User: The target is 4a-hydroxytetrahydrobiopterin dehydratase from Dinophyceae.

Target sequence: MASSALRRLSGVEVSKAMGKLSPQWRLSSDSSECIHRTFQFRDFIGAFGFMSRVALVAEKADHHPNWSNVYSTVEVKLWTHDAGGLTDKDFSLASAMDKAAADTGLADGTS

Starting antibody Fv: VH: QVQLVQSGAEVKKPGASVKVSCKASGYTFTDYALNWMRQAPGQGLEWMGWIVVWLDIATYADKFQGRVTFTLDTSISTAYMELSRLRSDDTAVYYCARARNPIFTAPALDIWGQGTLVTVSS VL: DVVMTQSPLSLPVTLGQPASISCRSSQSLVNSKGGSYLHWYLQKPGQSPQLLIYEASNRASGVPDRFSGSGSGTDFTLKISRVEAEDVGVYYCMQDFEVTPTFGQGTKLEIK

Folding the sequences together gives this model.
């Protein structure tokens, strides 16, 4: 059993938390409840810089994204496996990703 | 100076409610979670729950579920704990405390309020 | 809930001598990366608790180096190398490994 942040959020709580993030985050429940966002950067250095900043935050939080990178695009899914859905850690990491993307320089039309 | 300042002592009758405030200063209020604890006279510490401030999402200990509510007024960097249907065994000093790590909700509590004595007697 | 058991509950100590307080949890407090979710607090007479040690062995800001923490899994120890008068109070261990953090019952340290 991991840290005390394993309490799964209710649907109402998830909706409230989604409102605190970039509007580009989407809620999905294909295999398990998760949130996802695709980040577009100007080039690979932007995408890698973003991932490097997030990796430091994720390691400190002991909470890691399910993500992939192809060139200037980073696809992200967040959920808490041991909770079977979303916890406050997922939203905290998503917020850190929004901030890191803004600092790194997204391609036009994304934030 | 980083601190949490709580509201003053209260005397209540059984069946009433109490609302304790906790005002933060010296740090970015929304970056940290806040925890609530109590300590009955001559007894140890008991955790009541926490609130993730920036999300405004609270988790309550099972013992208090249904009787306690955590709320926030971020415009004045203040958290509130309201405990309803008070009983004599709710007499305790109530504390708010800040979680040390801004990303986590419940890690070590590095800043504590001064405590608020709530006395419940008929 | 995780039960935290402290020993001893009362600890009279001579000034300048070492002191040791034990805390045992009903389940392991170590995560997959070896981190420990065990913390120590001191409540001096008439005061609110203050953080001494976090994550088993890290001293909080402003805590003298005569305080040290050790242990892993279920058994944890707080040591004071030389007790001073200002160290009087009640010491609590706390776990935050579970959703419901729990405290030990406290160890009252006093000068004899």
């Amino acid at each position: 059993m991991a840290s005390s942040a394993l309490r799964r959020l209710s649907g109402v709580e998830v909706s409230k938390a989604m409102g605190k993030l970039s509007p580009q985050w989407r809620l999905s429940s294909d295999s398990s409840e998760c949130i996802h966002r695709t980040f577009q950067f100007r080039d690979f250095i932007g995408a890698f810089g973003f991932m490097s900043r997030v990796a430091l935050v994720a390691e400190k939080a002991d909470h890691h994204p399910n993500w992939s990178n192809v060139y200037s695009t980073v696809e992200v899914k967040l959920w808490t496996h041991d909770a079977g859905g979303l916890t406050d850690k997922d939203f905290s990491l998503a917020s850190a990703m929004d901030k890191a993307a803004a600092d790194t320089g997204l391609a036009d039309g994304t934030s | 100076q980083v601190q949490l300042v709580q509201s003053g002592a209260e005397v209540k009758k059984p069946g009433a409610s109490v609302k304790v405030s906790c005002k933060a200063s010296g740090y970015t209020f929304t970056d940290y979670a806040l925890n609530w604890m109590r300590q009955a006279p001559g007894q140890g510490l008991e955790w009541m729950g926490w609130i993730v401030v920036w999300l405004d999402i609270a988790t309550y200990a099972d013992k208090f579920q249904g009787r306690v509510t955590f709320t926030l007024d971020t415009s004045i960097s203040t958290a509130y704990m309201e405990l309803s249907r008070l009983r004599s065994d709710d007499t305790a000093v109530y504390y708010c405390a800040r979680a040390r790590n801004p990303i986590f909700t419940a890690p070590a509590l590095d800043i504590w309020g001064q405590g608020t004595l709530v006395t419940v007697s008929s | 809930d995780v039960v935290m058991t402290q020993s001893p509950l009362s600890l009279p100590v001579t000034l300048g001598q070492p002191a040791s307080i034990s805390c045992r949890s009903s389940q392991s407090l170590v995560n997959s990366k070896g981190g420990s979710y065990l913390h120590w607090y001191l409540q001096k007479p008439g005061q609110s608790p203050q953080l001494l040690i976090y994550e088993a062995s890290n001293r909080a800001s402003g805590v003298p180096d005569r305080f040290s923490g050790s242990g892993s899994g279920t058994d944890f120890t707080l040591k004071i190398s030389r007790v001073e008068a200002e160290d009087v109070g009640v010491y609590y261990c706390m776990q935050d490994f579970e959703v419901t953090p729990t405290f030990g019952q406290g160890t009252k340290l006093e000068i004899k």

Reply: Every structure and every effect on binding here is computed rather than measured, based on how a structure prediction model judges the interface.

User: Number each chain sequentially, with H: for heavy, L: for light and no prefix for the target. The first round makes L:K33N and L:Y37W. What do the old residues touch, and what happens?

Reply: L:Lys33 forms a salt bridge with Glu59, and L:Tyr37 grazes Asp62. The variant is predicted to bind far more weakly, so the start remains the template, the best design so far. The model cannot place the variant confidently, leaving its contacts unknown. Losing a positive charge beside acidic residues could be responsible, as could the bulkier ring.

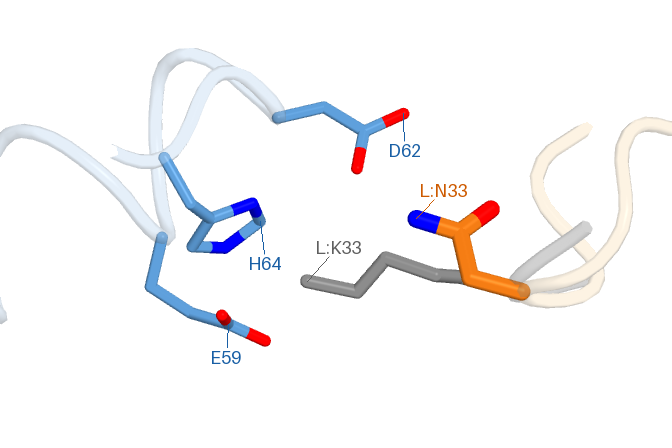
L:K33N is laid onto the earlier design's pose near Glu59, Asp62 and His64, with the old side chain gray, the new one orange and target residues blue. These views use one predicted model apiece and draw its polar contacts as dashes; some don't hold up in repeat predictions, and the text doesn't count them.

User: What about L:D96T with L:E98R? L:Asp96 has a backbone hydrogen bond to Ser4, and L:Glu98 brushes Met1 and Ser4.

Reply: This pair is expected to help, and it enters the template. L:Thr96 only skims Ser4, and L:Arg98 lightly touches Ser3 and Ala5. Elsewhere, L:Ser32 gains a hydrogen bond to Asp62, while H:Trp54 loses Ser92. Removing acidic side chains may let the light chain settle better, though the local contacts do not explain the gain.

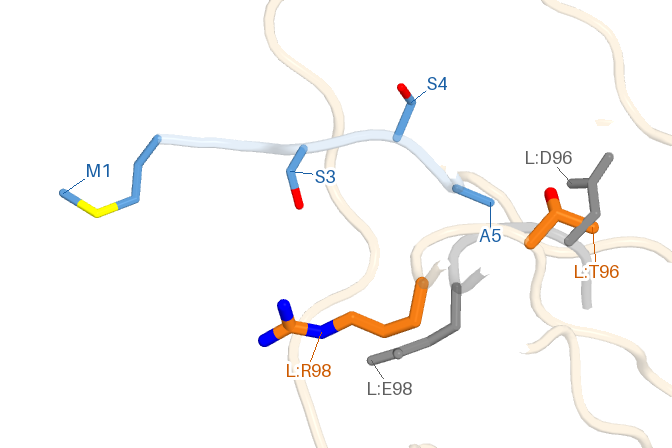
L:E98R and L:D96T are shown with Met1, Ser3, Ser4 and Ala5.

User: Next is L:T100P, at a threonine with no steady target contact.

Reply: The calculation favors it, and the swap is carried forward. L:Pro100 makes no steady contact either, but L:Tyr37 now rests against Ser3. Proline restricts the backbone, so it may hold CDR-L3 in a shape that suits the target's N-terminal segment.

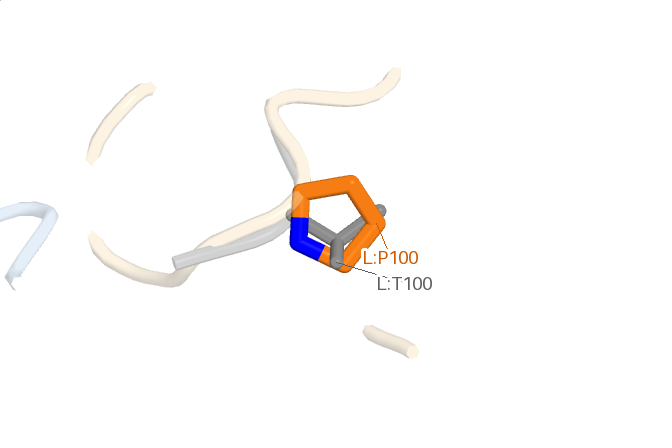
L:T100P is shown with no target residue close enough to draw.

User: H:Leu55 in CDR-H2 sits against Ala17, Lys20, Asp88 and Phe91. How does H:L55W fare?

Reply: It is far less likely to bind, by the model, and the template keeps leucine. No reliable pose emerges. The space among these helical residues probably fits leucine closely and cannot take an indole ring.

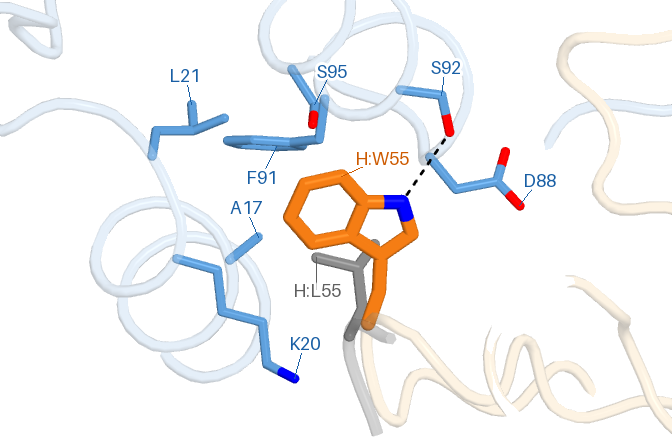
H:L55W is shown among target residues including Ala17, Lys20, Asp88 and Phe91.

User: This round pairs H:I57N with L:S32Y. H:Ile57 lies against Leu9 and Glu13, while L:Ser32 just reaches Asp62.

Reply: Together they are expected to hurt badly, and neither is kept. The binder's placement becomes uncertain. Asparagine may fail to reproduce isoleucine's nonpolar fit against Leu9, but this round cannot separate that from the added tyrosine.

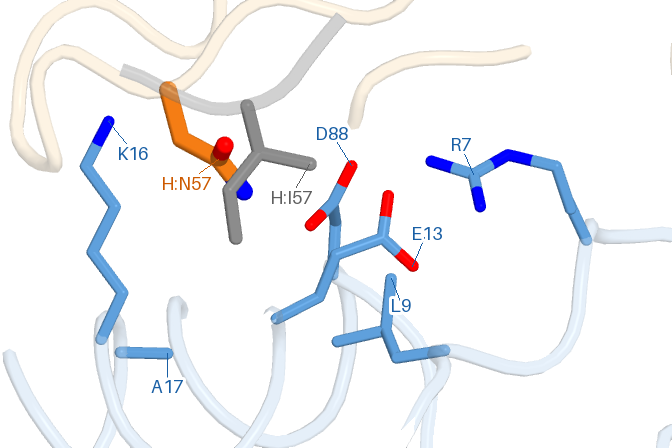
H:I57N appears with nearby residues including Leu9, Glu13 and Lys16.

User: And H:A58L with L:V99T? H:Ala58 has a backbone hydrogen bond to Arg7, and L:Val99 nestles against Ala5 and Leu6.

Reply: The pair is strongly disfavored by the calculation, so the template stands. H:Leu58 keeps the bond to Arg7, while L:Thr99 trades its packing for a hydrogen bond between its backbone and that of Ser4. H:Asp56 loses its packing against Lys16, and L:Lys33 loses its Glu59 salt bridge and Asp62 packing. A polar group beside Leu6, extra bulk at H:58, or both may shift the binder.

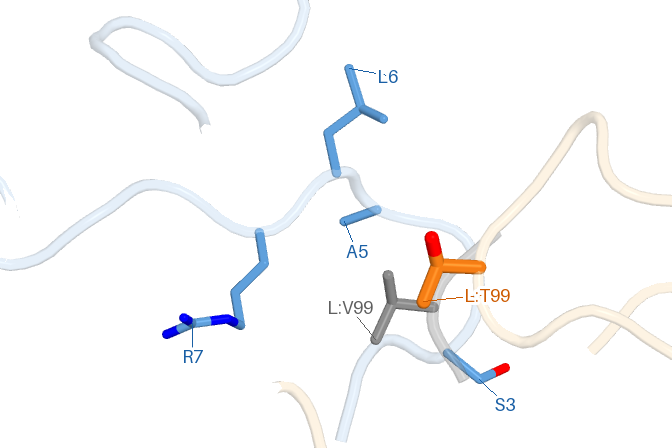
L:V99T is shown beside Ser3, Ala5, Leu6 and Arg7.

User: What does H:A58W do alone, at that same alanine bonded to Arg7?

Reply: It is predicted to bind much more weakly and is dropped. H:Trp58 loses the hydrogen bond and only grazes Arg7, Glu13 and Lys16. The hold on the N-terminal segment also suffers: H:Trp50 leaves Ala5, L:Tyr37 leaves Ser3, and L:Thr96 loses a backbone hydrogen bond it makes to Ala5 in the template. This suggests that H:58 needs to stay small for the surrounding contacts to form.

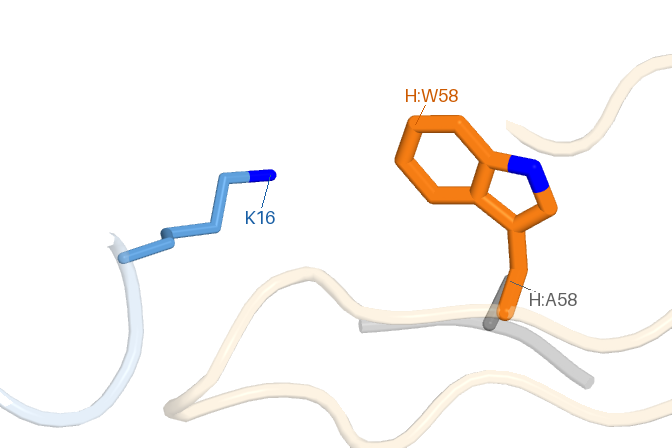
H:A58W is shown with Lys16.

User: H:I57T changes only the isoleucine that meets Leu9 and Glu13. What is the prediction?

Reply: By the model, binding is far less likely, and isoleucine stays. There is no trustworthy pose to inspect. Threonine is branched like isoleucine but smaller and polar, so this spot seems to depend on isoleucine's particular nonpolar surface.

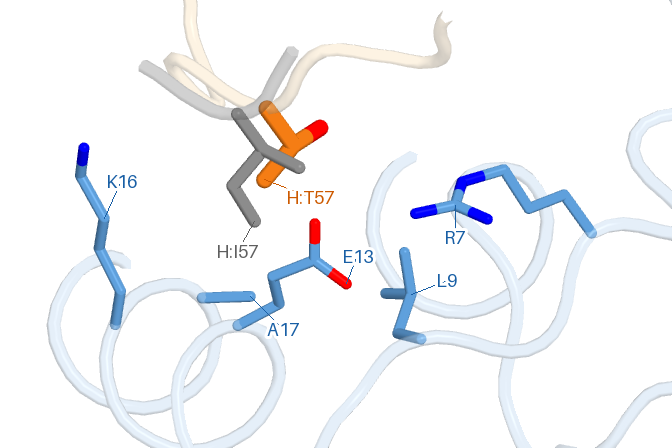
H:I57T appears with Arg7, Leu9, Glu13, Lys16 and Ala17.

User: Now take H:L55I with L:S32F. The leucine contacts Ala17, Lys20, Asp88 and Phe91, and the serine skims Asp62.

Reply: These swaps are expected to hurt and are set aside. H:Ile55 retains Ala17 and Lys20 but loses Asp88 and Phe91. L:Phe32 lies against Asp62 and His64, while L:Lys33 stops packing against Asp62. Isoleucine branches closer to the backbone and may not span both helices as leucine does, though the phenylalanine could share the blame.

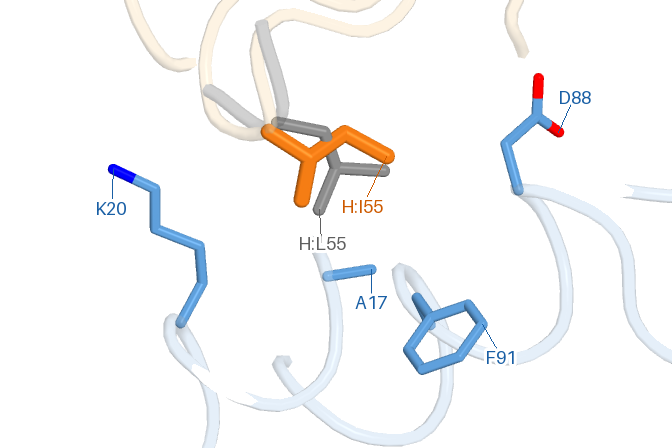
H:L55I is shown among Ala17, Lys20, Asp88 and Phe91.

User: How about L:Y37A with L:F97K? L:Tyr37 rests on Ser3 and Ser4. L:Phe97 covers Ala2 and Ser3, and its backbone hydrogen bonds to that of Ala5.

Reply: The calculation disfavors the pair, leaving the template unchanged. L:Ala37 has no steady contact, and L:Lys97 merely brushes Ser4 and Ala5. The rings probably give these small target residues a broad surface to lie on, although either loss could account for the result.

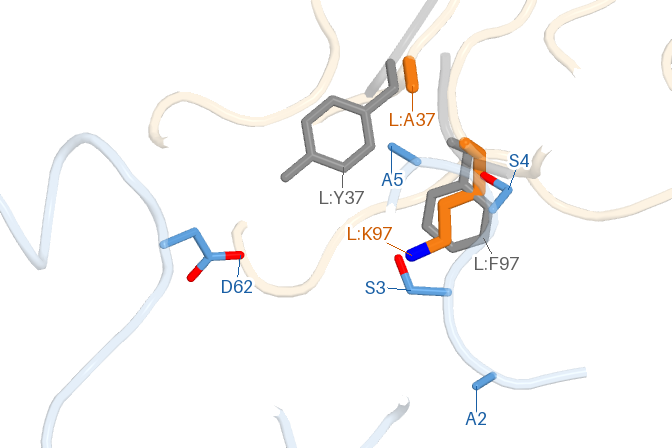
L:F97K and L:Y37A are shown with Ala2, Ser3, Ser4, Ala5 and Asp62.

User: L:F97E replaces just that phenylalanine, with its contacts to Ala2, Ser3 and Ala5. What follows?

Reply: The variant is predicted to bind more weakly, so phenylalanine stays. L:Glu97 makes only glancing contact with Ser3 and Ser4. Also lost are the L:Lys33 salt bridge to Glu59, L:Tyr37 packing against Ser3, and the L:Thr96 backbone bond to Ala5. A flexible, charged side chain appears to support this segment less well than a ring.

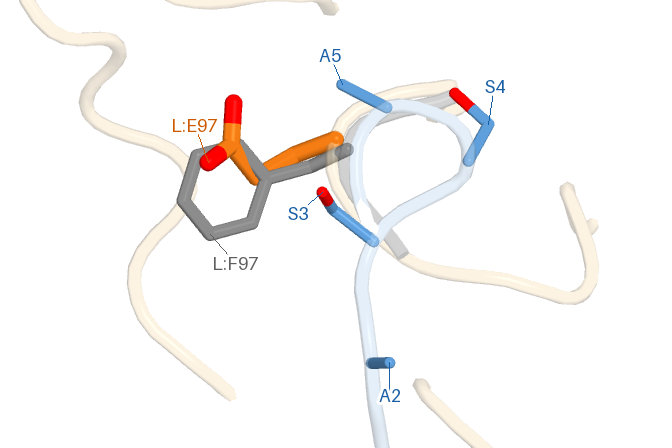
L:F97E appears beside Ala2, Ser3, Ser4 and Ala5.

User: This round combines H:W54Y and H:I57F. H:Trp54 lies against Lys20, Phe91 and Ser95, and H:Ile57 against Leu9 and Glu13.

Reply: The combination is expected to hurt severely and is not kept. The model finds no convincing placement. Tyrosine may cover too little of tryptophan's site, or phenylalanine may be the wrong shape for isoleucine's, despite being nonpolar.

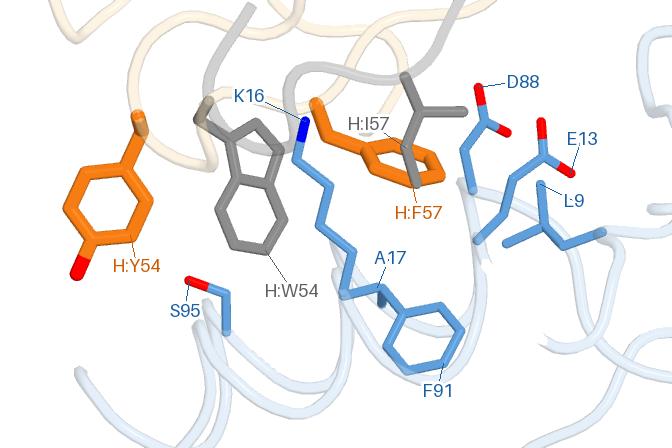
H:W54Y and H:I57F are shown with residues including Leu9, Glu13, Phe91 and Ser95.

User: What of H:V53I with L:K33R? H:Val53 has no steady contact. In the template, L:Lys33 forms salt bridges with Glu59 and Asp62, leans on Asp62 and hydrogen bonds to His64.

Reply: Predicted binding is about the same, and the template stays as it is. H:Ile53 still has no steady contact. L:Arg33 keeps both salt bridges and hydrogen bonds to the Glu59 backbone instead of His64, while L:Phe97 loses Ala2. Either positive side chain seems able to serve this acidic patch.

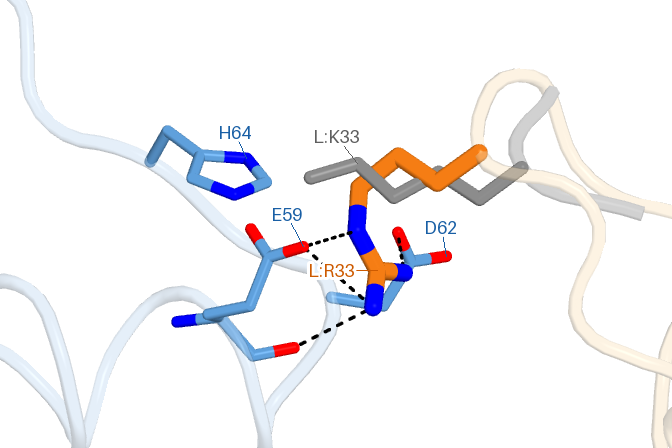
L:K33R is shown with Glu59, Asp62 and His64.

User: H:W54E replaces the ring on Lys20, Phe91 and Ser95 with an acid. How does it do?

Reply: It is less likely to bind, by the model, and is discarded. H:Glu54 hydrogen bonds to Ser95 and forms a salt bridge with Lys99. However, packing disappears between H:Leu55 and Ala17, L:Lys33 and Asp62, and L:Tyr37 and Ser3. The new polar contacts apparently cannot make up for the ring's broad surface.

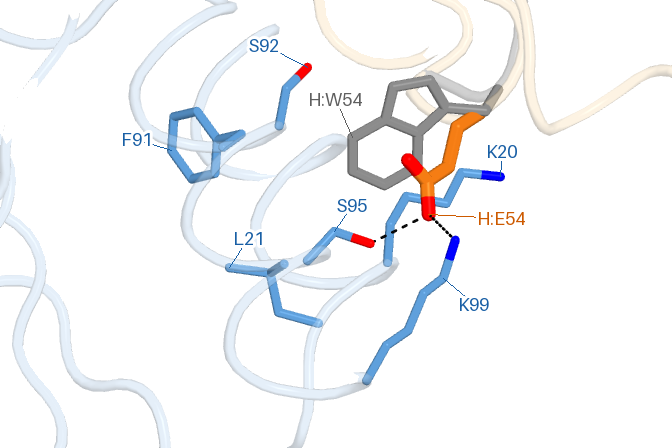
H:W54E appears among residues including Lys20, Phe91, Ser95 and Lys99.

User: And H:W54G, at the same tryptophan against Lys20, Phe91 and Ser95?

Reply: That swap is heavily disfavored by the calculation, so tryptophan remains. H:Gly54 hardly reaches Lys20, and the same packing elsewhere is lost as with glutamate. Glycine offers neither a ring nor compensating polar contacts, and it may also loosen CDR-H2.

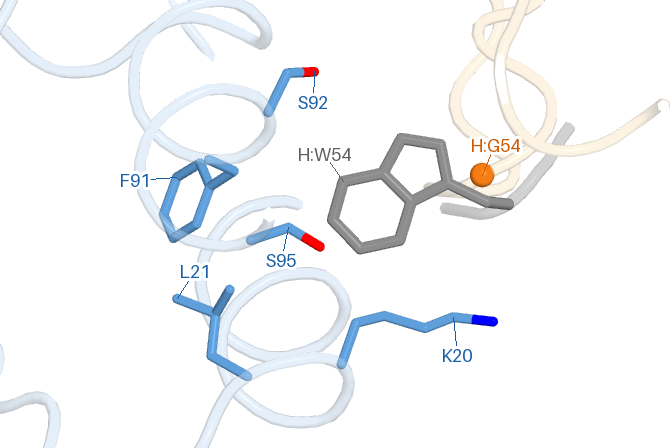
H:W54G is shown with Lys20, Leu21, Phe91, Ser92 and Ser95.

User: Next come H:D56T and L:K33R. H:Asp56 meets Lys16 through packing, a salt bridge and a backbone hydrogen bond. L:Lys33 engages Glu59, Asp62 and His64.

Reply: Weaker binding is predicted, and neither swap is adopted. H:Thr56 retains only the backbone bond, and L:Arg33 only the Asp62 salt bridge. Since arginine is tolerated alongside H:V53I, the missing negative charge at H:56 is the likelier cause, though it is not tested alone.

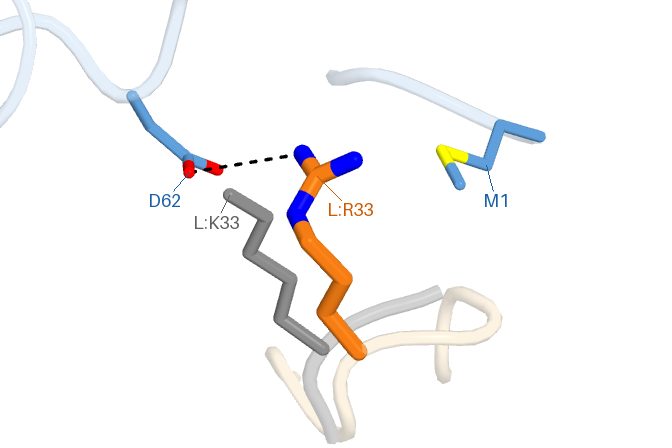
L:K33R is shown near Met1 and Asp62, with the old binder laid onto the new pose.

User: What about L:V99L with L:P101L? L:Val99 sits against Ala5 and Leu6, while L:Pro101 has no steady contact.

Reply: This variant is predicted to bind more tightly and becomes the template. L:Leu99 keeps Ala5 and Leu6, and L:Leu101 just reaches Ala5. H:Trp54 gains Leu21 and L:Phe97 gains Ser4, although L:Tyr37 loses Ser3 and L:Thr96 loses its backbone bond to Ala5. Larger nonpolar side chains may fit the N-terminal segment better, or removing this proline may let the loop adjust. Neither swap can take the credit alone.

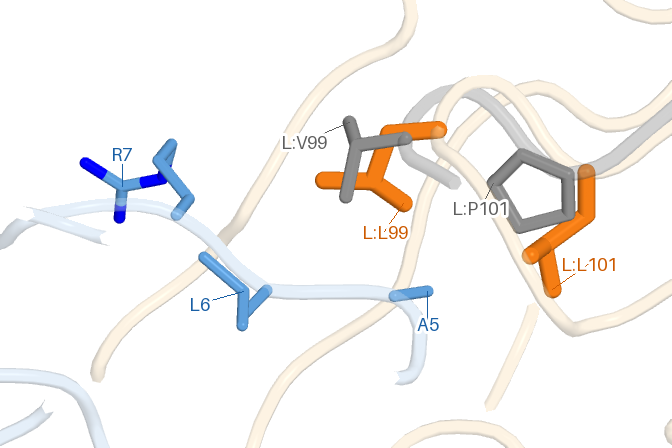
L:V99L and L:P101L are shown beside Ala5, Leu6 and Arg7.

User: Which design is best overall?

Reply: It carries L:D96T, L:E98R, L:V99L, L:T100P and L:P101L, all in CDR-L3. It is predicted to bind far more tightly than the start, and its interface is modelled with confidence.

Final sequence: VH: QVQLVQSGAEVKKPGASVKVSCKASGYTFTDYALNWMRQAPGQGLEWMGWIVVWLDIATYADKFQGRVTFTLDTSISTAYMELSRLRSDDTAVYYCARARNPIFTAPALDIWGQGTLVTVSS VL: DVVMTQSPLSLPVTLGQPASISCRSSQSLVNSKGGSYLHWYLQKPGQSPQLLIYEASNRASGVPDRFSGSGSGTDFTLKISRVEAEDVGVYYCMQTFRLPLTFGQGTKLEIK

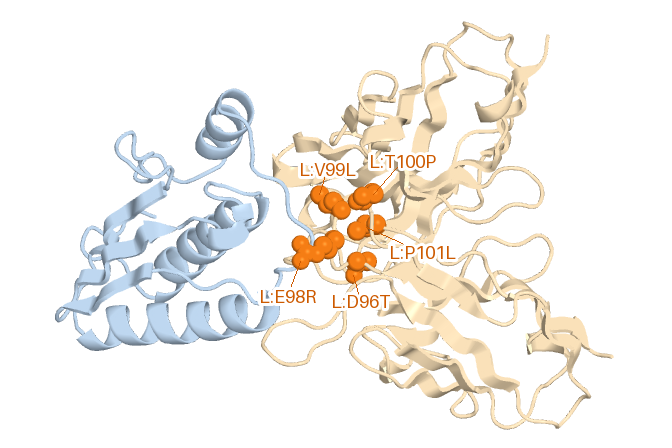
The whole final complex shows the target in pale blue and the binder in pale orange, with side chains that differ from the start as orange spheres.

User: So what does this target want from a binder?

Reply: The predictions favor a closely fitted CDR-H2 against the helices. That means a broad ring at H:Trp54 over Lys20, Leu21, Phe91 and Ser95, H:Leu55 reaching from Ala17 to Phe91, and H:Ile57 against Leu9 and Glu13. Alongside them, acidic H:Asp56 pairs with Lys16, and small H:Ala58 joins H:Thr59 in hydrogen bonding to Arg7. H:Ile103 and H:Phe104 cover Ala61, but no round tests them.

On the light chain, the calculation favors a positive side chain at L:33 facing Glu59 and Asp62. For the N-terminal segment, it favors a ring at L:Phe97, probably another at L:Tyr37, and nonpolar L:Leu99 beside Ala5 and Leu6. Proline at L:100 is expected to help without steady target contact, and the threonine and arginine at L:96 and L:98 are favored as a pair.

The predictions argue against large side chains at H:55 or H:58, a smaller polar residue at H:57, and removing the rings at H:54 or L:97. Even a new salt bridge is not expected to repay the loss of the tryptophan's packing.